Researcher: A phenylalanine beside a glutamate on a short helix marks this site on an ArsR family transcriptional regulator from Sphingomonadales.

The target is: MASSAKTIRAKVLAVVASSGEAGVIGDDVANALDLHVTQVRSRLSELVAGKKVADSKKRRKGASGRSGCVWVLPEFAPADNDNDTQDGAA

The starting antibody Fv, numbered sequentially along each chain, is: VH: QVQLVQSGAEVVKPGASVKVSCKASGYDIELYSMHWVRQAPGQGLEWIGSILKLVDVTNYAQKFQGRATLTVDTSISTAYMELSRLRSDDTAVYYCTRRIKLKYGRALVWGKGTTVTVSS VL: DIVMTQTPLSLSVTPGQPASISCKSSQSSPDSYGNNSLSWYLQKPGQSPQSLIYKASIRASGVPDRFSGSGSGTDFTLKISRVEAEDVGVYYCGQLLPFIITFGSGTKVEIK

Backbone model:
Amino acid sequence: MASSAKTIRAKVLAVVASSGEAGVIGDDVANALDLHVTQVRSRLSELVAGKKVADSKKRRKGASGRSGCVWVLPEFAPADNDNDTQDGAA
Amino acid sequence: QVQLVQSGAEVVKPGASVKVSCKASGYDIELYSMHWVRQAPGQGLEWIGSILKLVDVTNYAQKFQGRATLTVDTSISTAYMELSRLRSDDTAVYYCTRRIKLKYGRALVWGKGTTVTVSS
Amino acid sequence: DIVMTQTPLSLSVTPGQPASISCKSSQSSPDSYGNNSLSWYLQKPGQSPQSLIYKASIRASGVPDRFSGSGSGTDFTLKISRVEAEDVGVYYCGQLLPFIITFGSGTKVEIK
């Protein structure tokens, strides 16, 4: 199952990348890839742990009506507690 | 602290190629797109293209499609811009630049530039 | 490709007088996640460009309050209320799209 997870992780990352600054929720990724949302959540968790995907700090309603985390690539995440935080005066 | 250190000035002949380097420090070069911009003498800023190694995606301005090649070597934290079939009007300062996060938006961090002179 | 058009191409300004620079984009920018944020830069002679304004109207830290930006959609303006000698250089508008940067043609500001 490791090769299958690696392939799905790459596809999930590609969907997140194509979303740019708008980002995607897990339901959107699952629909785009025709996968069950639990497979997508596992791959997103791995990508977040590896710092290849970041929390945009925005939420969007999924199919259930509950808010889902909007995922983005690291460079599109808000300036928070990361190494890139810098104002123009610095 | 994000820093971009570019290679030194180049003098090249028409028809040749040039490869400019940009060494990144203070972050993981794989995770952020690197952009290349040039400025001919007395002219404005001209975007050449961008590369994001994380997903192996490159984008080029239409003018440079087929002549510019962008690459990243993550093992030495270095981005490269190669421009082929050089002409005298390719004489310019070539900058690498990276988007950086600010509290309320985004800004650019610039390399100091690499002067490329195309001379017969 | 998005085209950014600046006017005028050059200004010769008496010190202490105001200056105004226009930037027009060929496409309207969306506002949801900052996918199309208009910025202004100053390039002083012999230097790399430096940020002045981002999100059309927010001054970068350390930028004097005589600089102000305004506009939305496709039409944007940079104003300098009183031009000083240190303001000499070339002003660019630019849009920082996800994987693309588009620059305006530039406006050279000189002191007469």
């Amino acid at each position: 199952m490791a090769s299958s997870a690696k392939t799905i992780r790459a596809k999930v990352l590609a969907v997140v990348a194509s979303s740019g600054e708008a980002g995607v929720i897990g339901d959107d990724v699952a629909n785009a890839l025709d996968l069950h949302v639990t497979q997508v959540r596992s791959r997103l968790s791995e990508l977040v742990a590896g710092k290849k995907v970041a929390d945009s700090k925005k939420r969007r309603k999924g199919a259930s009506g509950r808010s889902g985390c909007v995922w983005v690539l690291p460079e599109f995440a808000p300036a928070d507690n990361d190494n890139d935080t810098q104002d123009g005066a610095a | 602290q994000v820093q971009l250190v570019q290679s030194g000035a180049e003098v090249v002949k028409p028809g040749a190629s040039v490869k400019v380097s940009c060494k990144a420090s203070g972050y993981d070069i794989e995770l952020y797109s690197m952009h290349w911009v040039r400025q001919a003498p007395g002219q404005g800023l001209e975007w050449i293209g961008s590369i994001l190694k994380l997903v192996d995606v490159t984008n080029y301005a239409q003018k440079f499609q087929g002549r510019a090649t962008l690459t990243v070597d993550t093992s030495i934290s270095t981005a490269y811009m190669e421009l082929s079939r050089l002409r005298s009007d390719d004489t310019a300062v070539y900058y690498c630049t990276r988007r950086i996060k600010l509290k309320y938006g985004r800004a650019l961090v610039w390399g100091k530039g690499t002067t490329v002179t195309v001379s017969s | 490709d998005i085209v950014m058009t600046q006017t005028p191409l050059s200004l010769s300004v008496t010190p202490g007088q105001p200056a105004s620079i226009s930037c027009k984009s060929s496409q309207s920018s969306p506002d949801s996640y900052g996918n199309n944020s208009l910025s202004w830069y100053l390039q002083k002679p012999g230097q790399s460009p430096q940020s002045l304004i981002y999100k059309a109207s927010i001054r970068a830290s350390g930028v004097p309050d005589r600089f102000s930006g305004s506009g939305s959609g496709t039409d944007f303006t940079l104003k300098i209320s009183r031009v000083e000698a240190e303001d000499v250089g070339v002003y660019y508008c630019g849009q920082l799209l996800p994987f693309i940067i588009t620059f305006g043609s530039g406006t050279k500001v000189e002191i007469k």

Modeller: All structures and binding effects here are predictions from assessing computer-built interfaces, not measurements.

Researcher: What does heavy-chain Leu102→Thr with light-chain Tyr33→Asn do?

Modeller: Leu102 grazes target Ala79 and Gln86, while Tyr33 lies against target Ala22 and Lys58 and hydrogen-bonds to Arg60. The modelled interface improves, and this mutant becomes the parent for further edits. Thr102 also brushes target Asp87, and Asn33 only skims Lys58. These sparse contacts do not explain the gain.

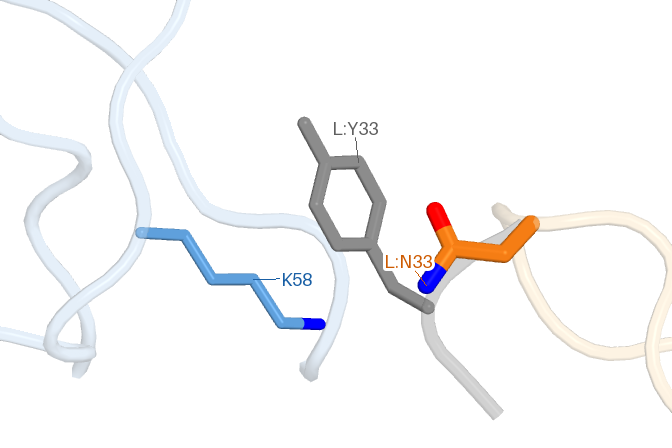
Light-chain Tyr33→Asn near target Lys58, with the old binder laid onto the new pose, the old side chain gray, the new orange and target residues blue. Only one of the repeated predictions is pictured each time, with dashes for its possible hydrogen bonds; the text follows the consensus of the predictions, so the two can differ.

Researcher: And light-chain Phe99→Tyr?

Modeller: This CDR-L3 ring rests on target Leu73 and Phe76. The edit is predicted to be beneficial and is kept. Tyrosine stays against Phe76 and hydrogen-bonds to the target's Ala17 backbone, while heavy-chain Leu54 picks up Leu73. The hydroxyl probably adds a polar anchor without sacrificing aromatic packing.

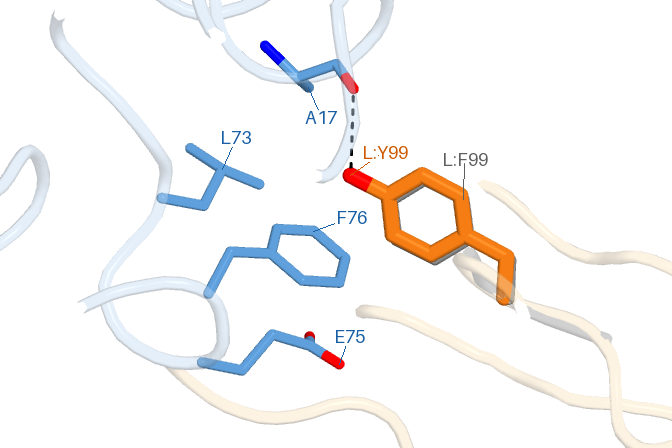
Light-chain Phe99→Tyr with target Ala17, Leu73 and Phe76.

Researcher: What about heavy-chain Ile100→Val with light-chain Asn33→Tyr/Ser37→Tyr/Tyr99→Phe?

Modeller: In this parent, Ile100 contacts target Gln86, Asn33 hydrogen-bonds to target Lys58, Ser37 has no stable partner, and Tyr99 links target Ala17 and Phe76. The combination is predicted to impair binding and is dropped. Tyr37 reaches target Glu21 and Tyr33 leans on Lys58, but Val100 makes only faint contact and Phe99 lacks the Ala17 bond. That missing hydroxyl plausibly contributes.

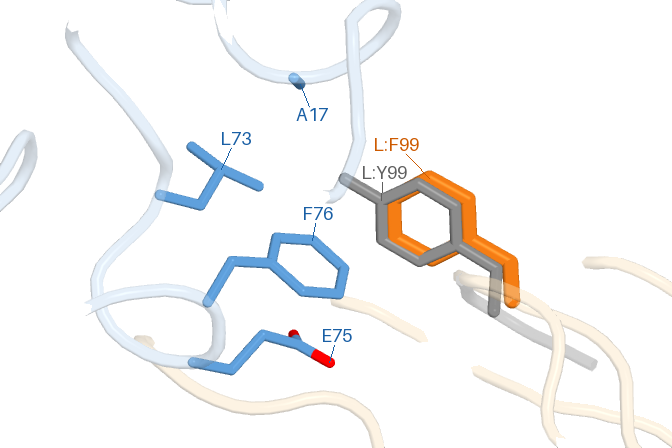
Light-chain Tyr99→Phe with target Ala17, Leu73 and Phe76.

Researcher: How does light-chain Pro30→Val fare?

Modeller: Pro30, in CDR-L1, makes no lasting target contact. The edit is predicted to be neutral, so the parent stays. Valine finds no partner either, which is probably why.

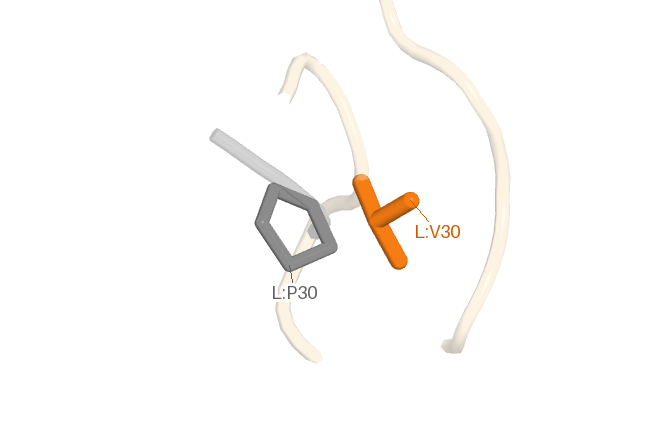
Light-chain Pro30→Val, with no target residue close enough to draw.

Researcher: And heavy-chain Leu52→Ala/Arg98→Tyr/Leu108→Ile with light-chain Tyr99→Gln?

Modeller: Leu52 brushes target Leu73 and Glu75, Arg98 forms a salt bridge with target Asp84, Leu108 is unengaged, and Tyr99 holds target Ala17 and Phe76. This mutant is predicted to be strongly deleterious and is discarded. No reliable pose emerges, so blaming the lost ring or salt bridge is conjecture.

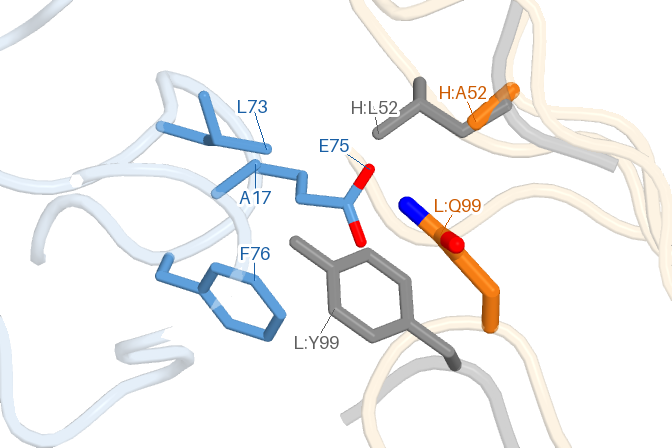
Light-chain Tyr99→Gln and heavy-chain Leu52→Ala with target Ala17, Leu73, Glu75 and Phe76.

Researcher: What happens with heavy-chain Arg106→Phe?

Modeller: This CDR-H3 arginine pairs with target Glu21. Replacing it is expected to leave affinity about the same, and the parent stands. Phenylalanine settles against target Phe76, perhaps offsetting the loss of the salt bridge and of hydrogen bonds elsewhere.

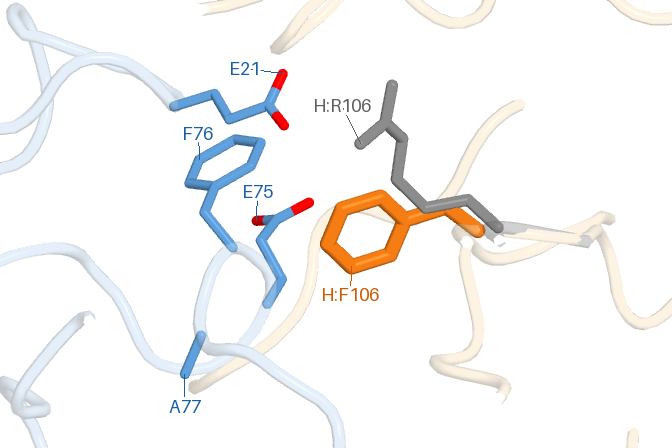
Heavy-chain Arg106→Phe with target Glu21 and Phe76.

Researcher: And light-chain Asn35→Asp/Ile101→Leu?

Modeller: Neither residue steadily touches the target. The pair is predicted to be harmless but offers no gain, so it is not kept. Both replacements also stay out of contact, presumably explaining the indifference.

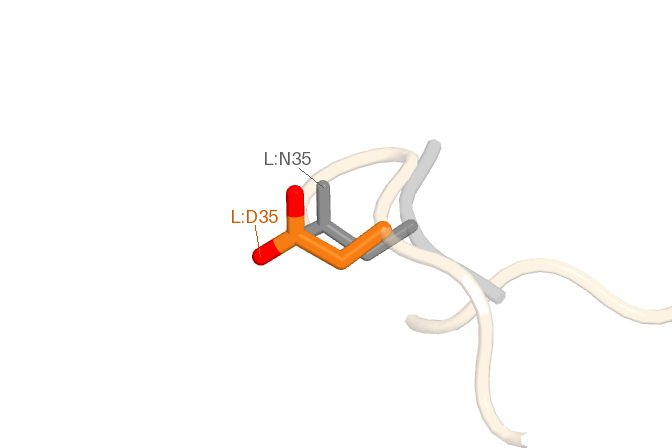
Light-chain Asn35→Asp, with no target residue within drawing range.

Researcher: What about heavy-chain Arg106→Glu/Ala107→Arg with light-chain Ser37→Tyr/Pro98→Gly?

Modeller: Arg106 pairs with target Glu21, Pro98 rests on target Gly20 and Phe76, and Ala107 and Ser37 lack partners. The set is expected to enhance affinity and becomes the parent.

The pose shifts. Glu106 disengages, Arg107 forms a salt bridge with target Asp87, and Glu21 meets both the Tyr37 ring and a hydrogen bond from the Gly98 backbone. Together these apparently outweigh losses such as heavy-chain Arg98's bridge to target Asp84, though no single edit can take the credit.

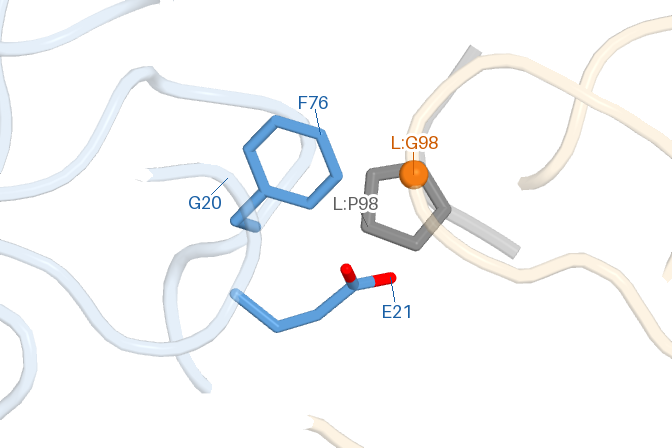
Light-chain Pro98→Gly with target Gly20, Glu21 and Phe76.

Researcher: How about heavy-chain Gly26→Thr/Lys103→Gly with light-chain Tyr37→Phe/Gly98→Thr?

Modeller: Gly26 is unengaged, Lys103 grazes target Ala79, and Tyr37 and Gly98 hold target Glu21. The modelled interface deteriorates, so the parent remains. Phe37 still contacts Glu21, but the pose moves, Thr98 loses the backbone bond, and heavy-chain Arg99 trades Glu21 for target Glu75. Contacts at the edited heavy-chain positions hardly change, so a disturbed grip on Glu21 seems the likelier cause.

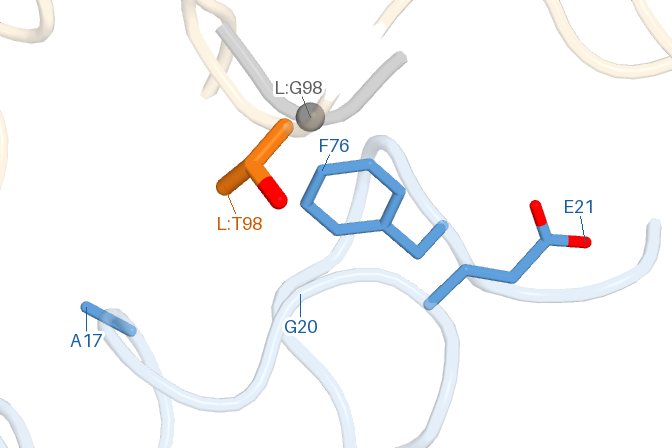
Light-chain Gly98→Thr with target Gly20, Glu21 and Phe76.

Researcher: And heavy-chain Leu31→Phe/Leu54→Val/Lys101→Glu/Thr102→Val?

Modeller: Leu31 skims the target around Lys52 and Pro74, and Leu54 covers target Leu13, Lys52 and Leu73. Lys101 hydrogen-bonds to the target's Phe76 backbone, and Thr102 to its Asp87. The mutant is expected to reduce affinity sharply and is dropped.

In a shifted pose, Phe31 and Val54 rest on Lys52, while Glu101 and Val102 touch the target without those hydrogen bonds. Heavy-chain Arg107 also loses Asp87. Reduced hydrophobic cover and lost polar bonds may both matter.

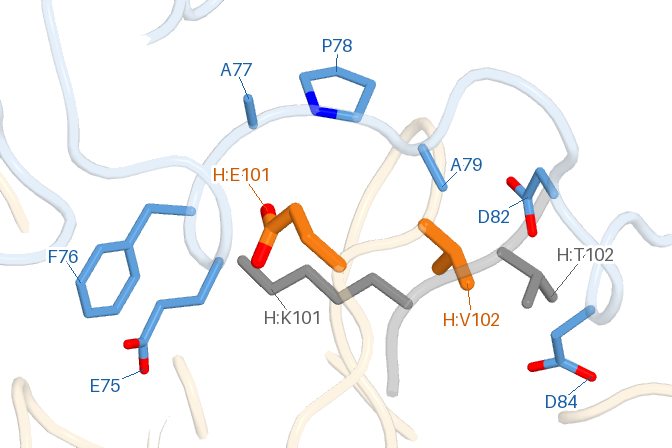
Heavy-chain Lys101→Glu/Thr102→Val with target Phe76, Ala77, Asp82 and Asp84.

Researcher: What comes of heavy-chain Tyr32→Trp/Arg98→Pro/Arg99→His/Arg107→Asn?

Modeller: Tyr32 lies on target Pro74 and Glu75, and Arg98 brushes target Asn83. Arg99 engages the target's Glu21 and Glu75 backbone, and Arg107 its Asp87. These edits are predicted to be very harmful and are not kept. The mutant has no dependable pose, though stripping positive charge from a loop facing acidic residues is a plausible cause.

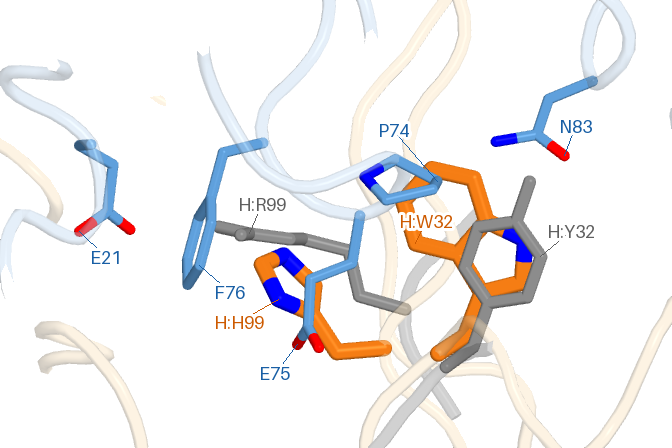
Heavy-chain Tyr32→Trp/Arg99→His, laid onto the parent's pose, with target Glu21, Pro74 and Glu75.

Researcher: And light-chain Tyr99→Arg?

Modeller: Tyr99 still joins the target's Ala17 backbone and Phe76 ring. The edit is predicted to be deleterious, so tyrosine stays. Arginine instead pairs with target Glu75, and light-chain Gly98 loses its bond to target Glu21. New salt bridges seem unable to replace the ring and hydroxyl.

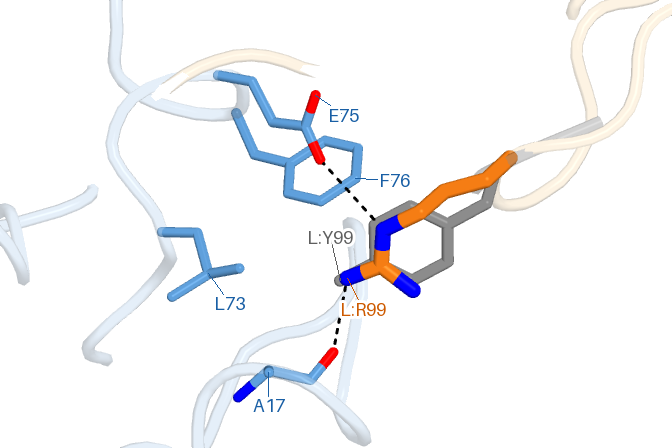
Light-chain Tyr99→Arg with target Ala17, Glu75 and Phe76.

Researcher: What does heavy-chain Tyr32→Lys/Leu52→Tyr do?

Modeller: Tyr32 covers target Pro74 and Glu75, while Leu52 just reaches target Leu73 and Glu75. The modelled interface deteriorates markedly, and the parent is retained. Lys32 keeps only Pro74. Tyr52 gains packing and a bond to the Glu75 backbone, but the pose shifts, taking heavy-chain Leu54 and Val55 off the target's Leu13 and Ala17 patch. That hydrophobic loss may outweigh the gains.

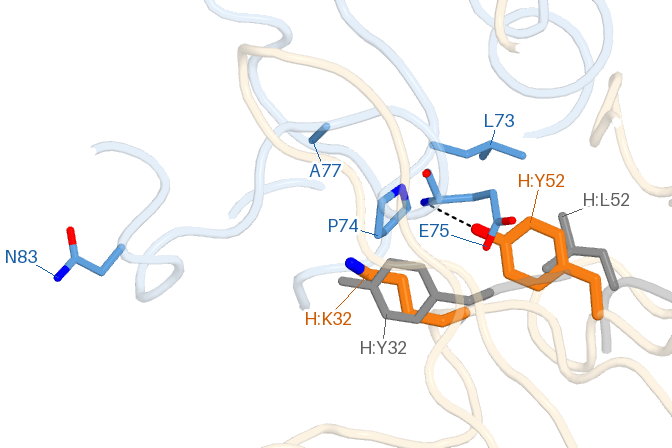
Heavy-chain Tyr32→Lys/Leu52→Tyr with target Leu73, Pro74 and Glu75.

Researcher: And heavy-chain Tyr32→Lys/Leu52→Glu with light-chain Tyr37→Asp/Tyr99→Phe?

Modeller: Tyr32 and Leu52 flank target Glu75, Tyr37 contacts target Glu21, and Tyr99 spans target Ala17 and Phe76. This combination is predicted to impair binding severely and is set aside. Its pose is too uncertain to read, but the new carboxylates might repel those glutamates.

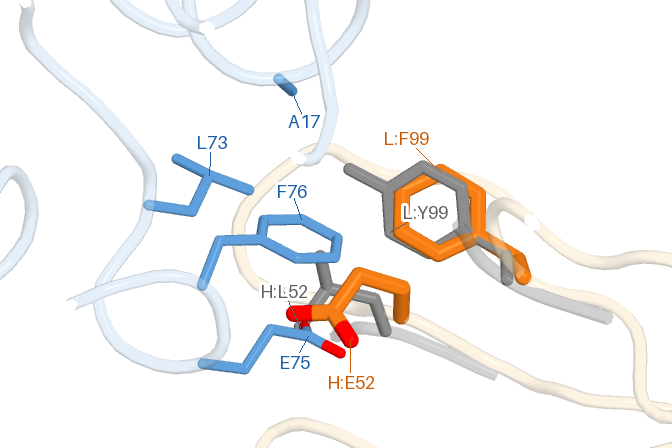
Light-chain Tyr99→Phe and heavy-chain Leu52→Glu, laid onto the parent's pose, with target Ala17, Glu75 and Phe76.

Researcher: What about heavy-chain Ile100→His/Arg107→Lys?

Modeller: Ile100 lightly touches target Gln86 and Asp87, and Arg107 pairs with Asp87. The change is predicted to be neutral, leaving the parent in place. His100 has no steady partner, while Lys107 preserves the salt bridge, suggesting that either positive side chain serves.

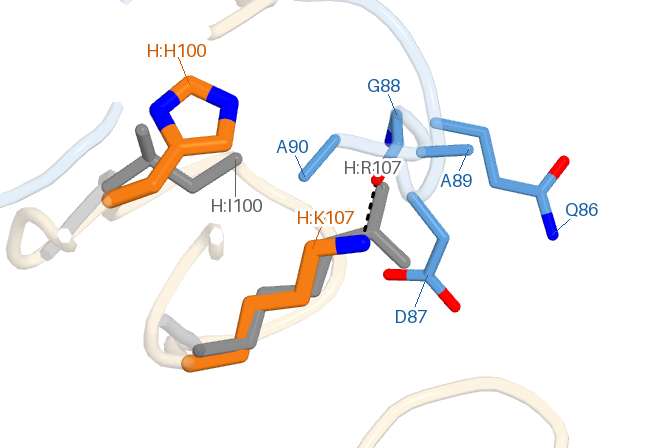
Heavy-chain Ile100→His/Arg107→Lys with target Gln86 and Asp87.

Researcher: Which design is best overall?

Modeller: The one carrying heavy-chain Leu102→Thr/Arg106→Glu/Ala107→Arg and light-chain Tyr33→Asn/Ser37→Tyr/Pro98→Gly/Phe99→Tyr. It is predicted to bind far better than the start, with a confidently modelled interface.

Its sequence is: VH: QVQLVQSGAEVVKPGASVKVSCKASGYDIELYSMHWVRQAPGQGLEWIGSILKLVDVTNYAQKFQGRATLTVDTSISTAYMELSRLRSDDTAVYYCTRRIKTKYGERLVWGKGTTVTVSS VL: DIVMTQTPLSLSVTPGQPASISCKSSQSSPDSNGNNYLSWYLQKPGQSPQSLIYKASIRASGVPDRFSGSGSGTDFTLKISRVEAEDVGVYYCGQLLGYIITFGSGTKVEIK

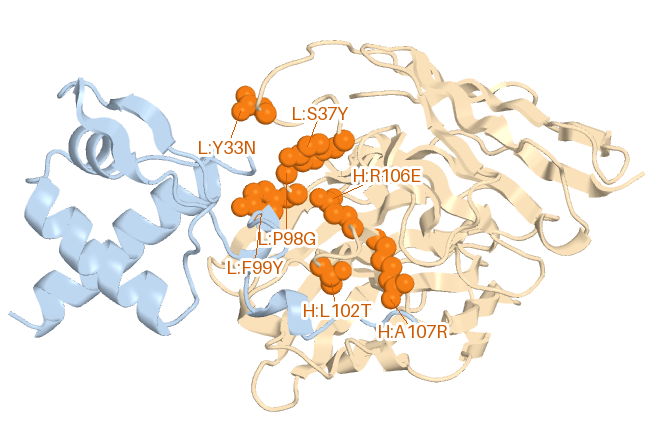
The final complex, target pale blue and binder pale orange, with side chains that differ from the start as orange spheres.

Researcher: What does this target want from a binder?

Modeller: The predictions most clearly favor tyrosine at light-chain 99, packing against target Phe76 and bonding to the Ala17 backbone. Other preferences rest on combined edits and are less certain.

Target Glu21 suits a ring at light-chain 37, glycine at light-chain 98 and arginine at heavy-chain 99. Target Asp87 suits heavy-chain Thr102 and a positive side chain at heavy-chain 107. Heavy-chain Tyr32 covers target Pro74 and Glu75, while heavy-chain Ser33 and Lys101 hydrogen-bond to that helix. Aliphatic heavy-chain Leu54 and Val55 cover the patch around target Leu13.

The predictions disfavor removing the CDR-H3 arginines together, placing acids beside the target's glutamates, and gaining a local contact at the cost of these anchors.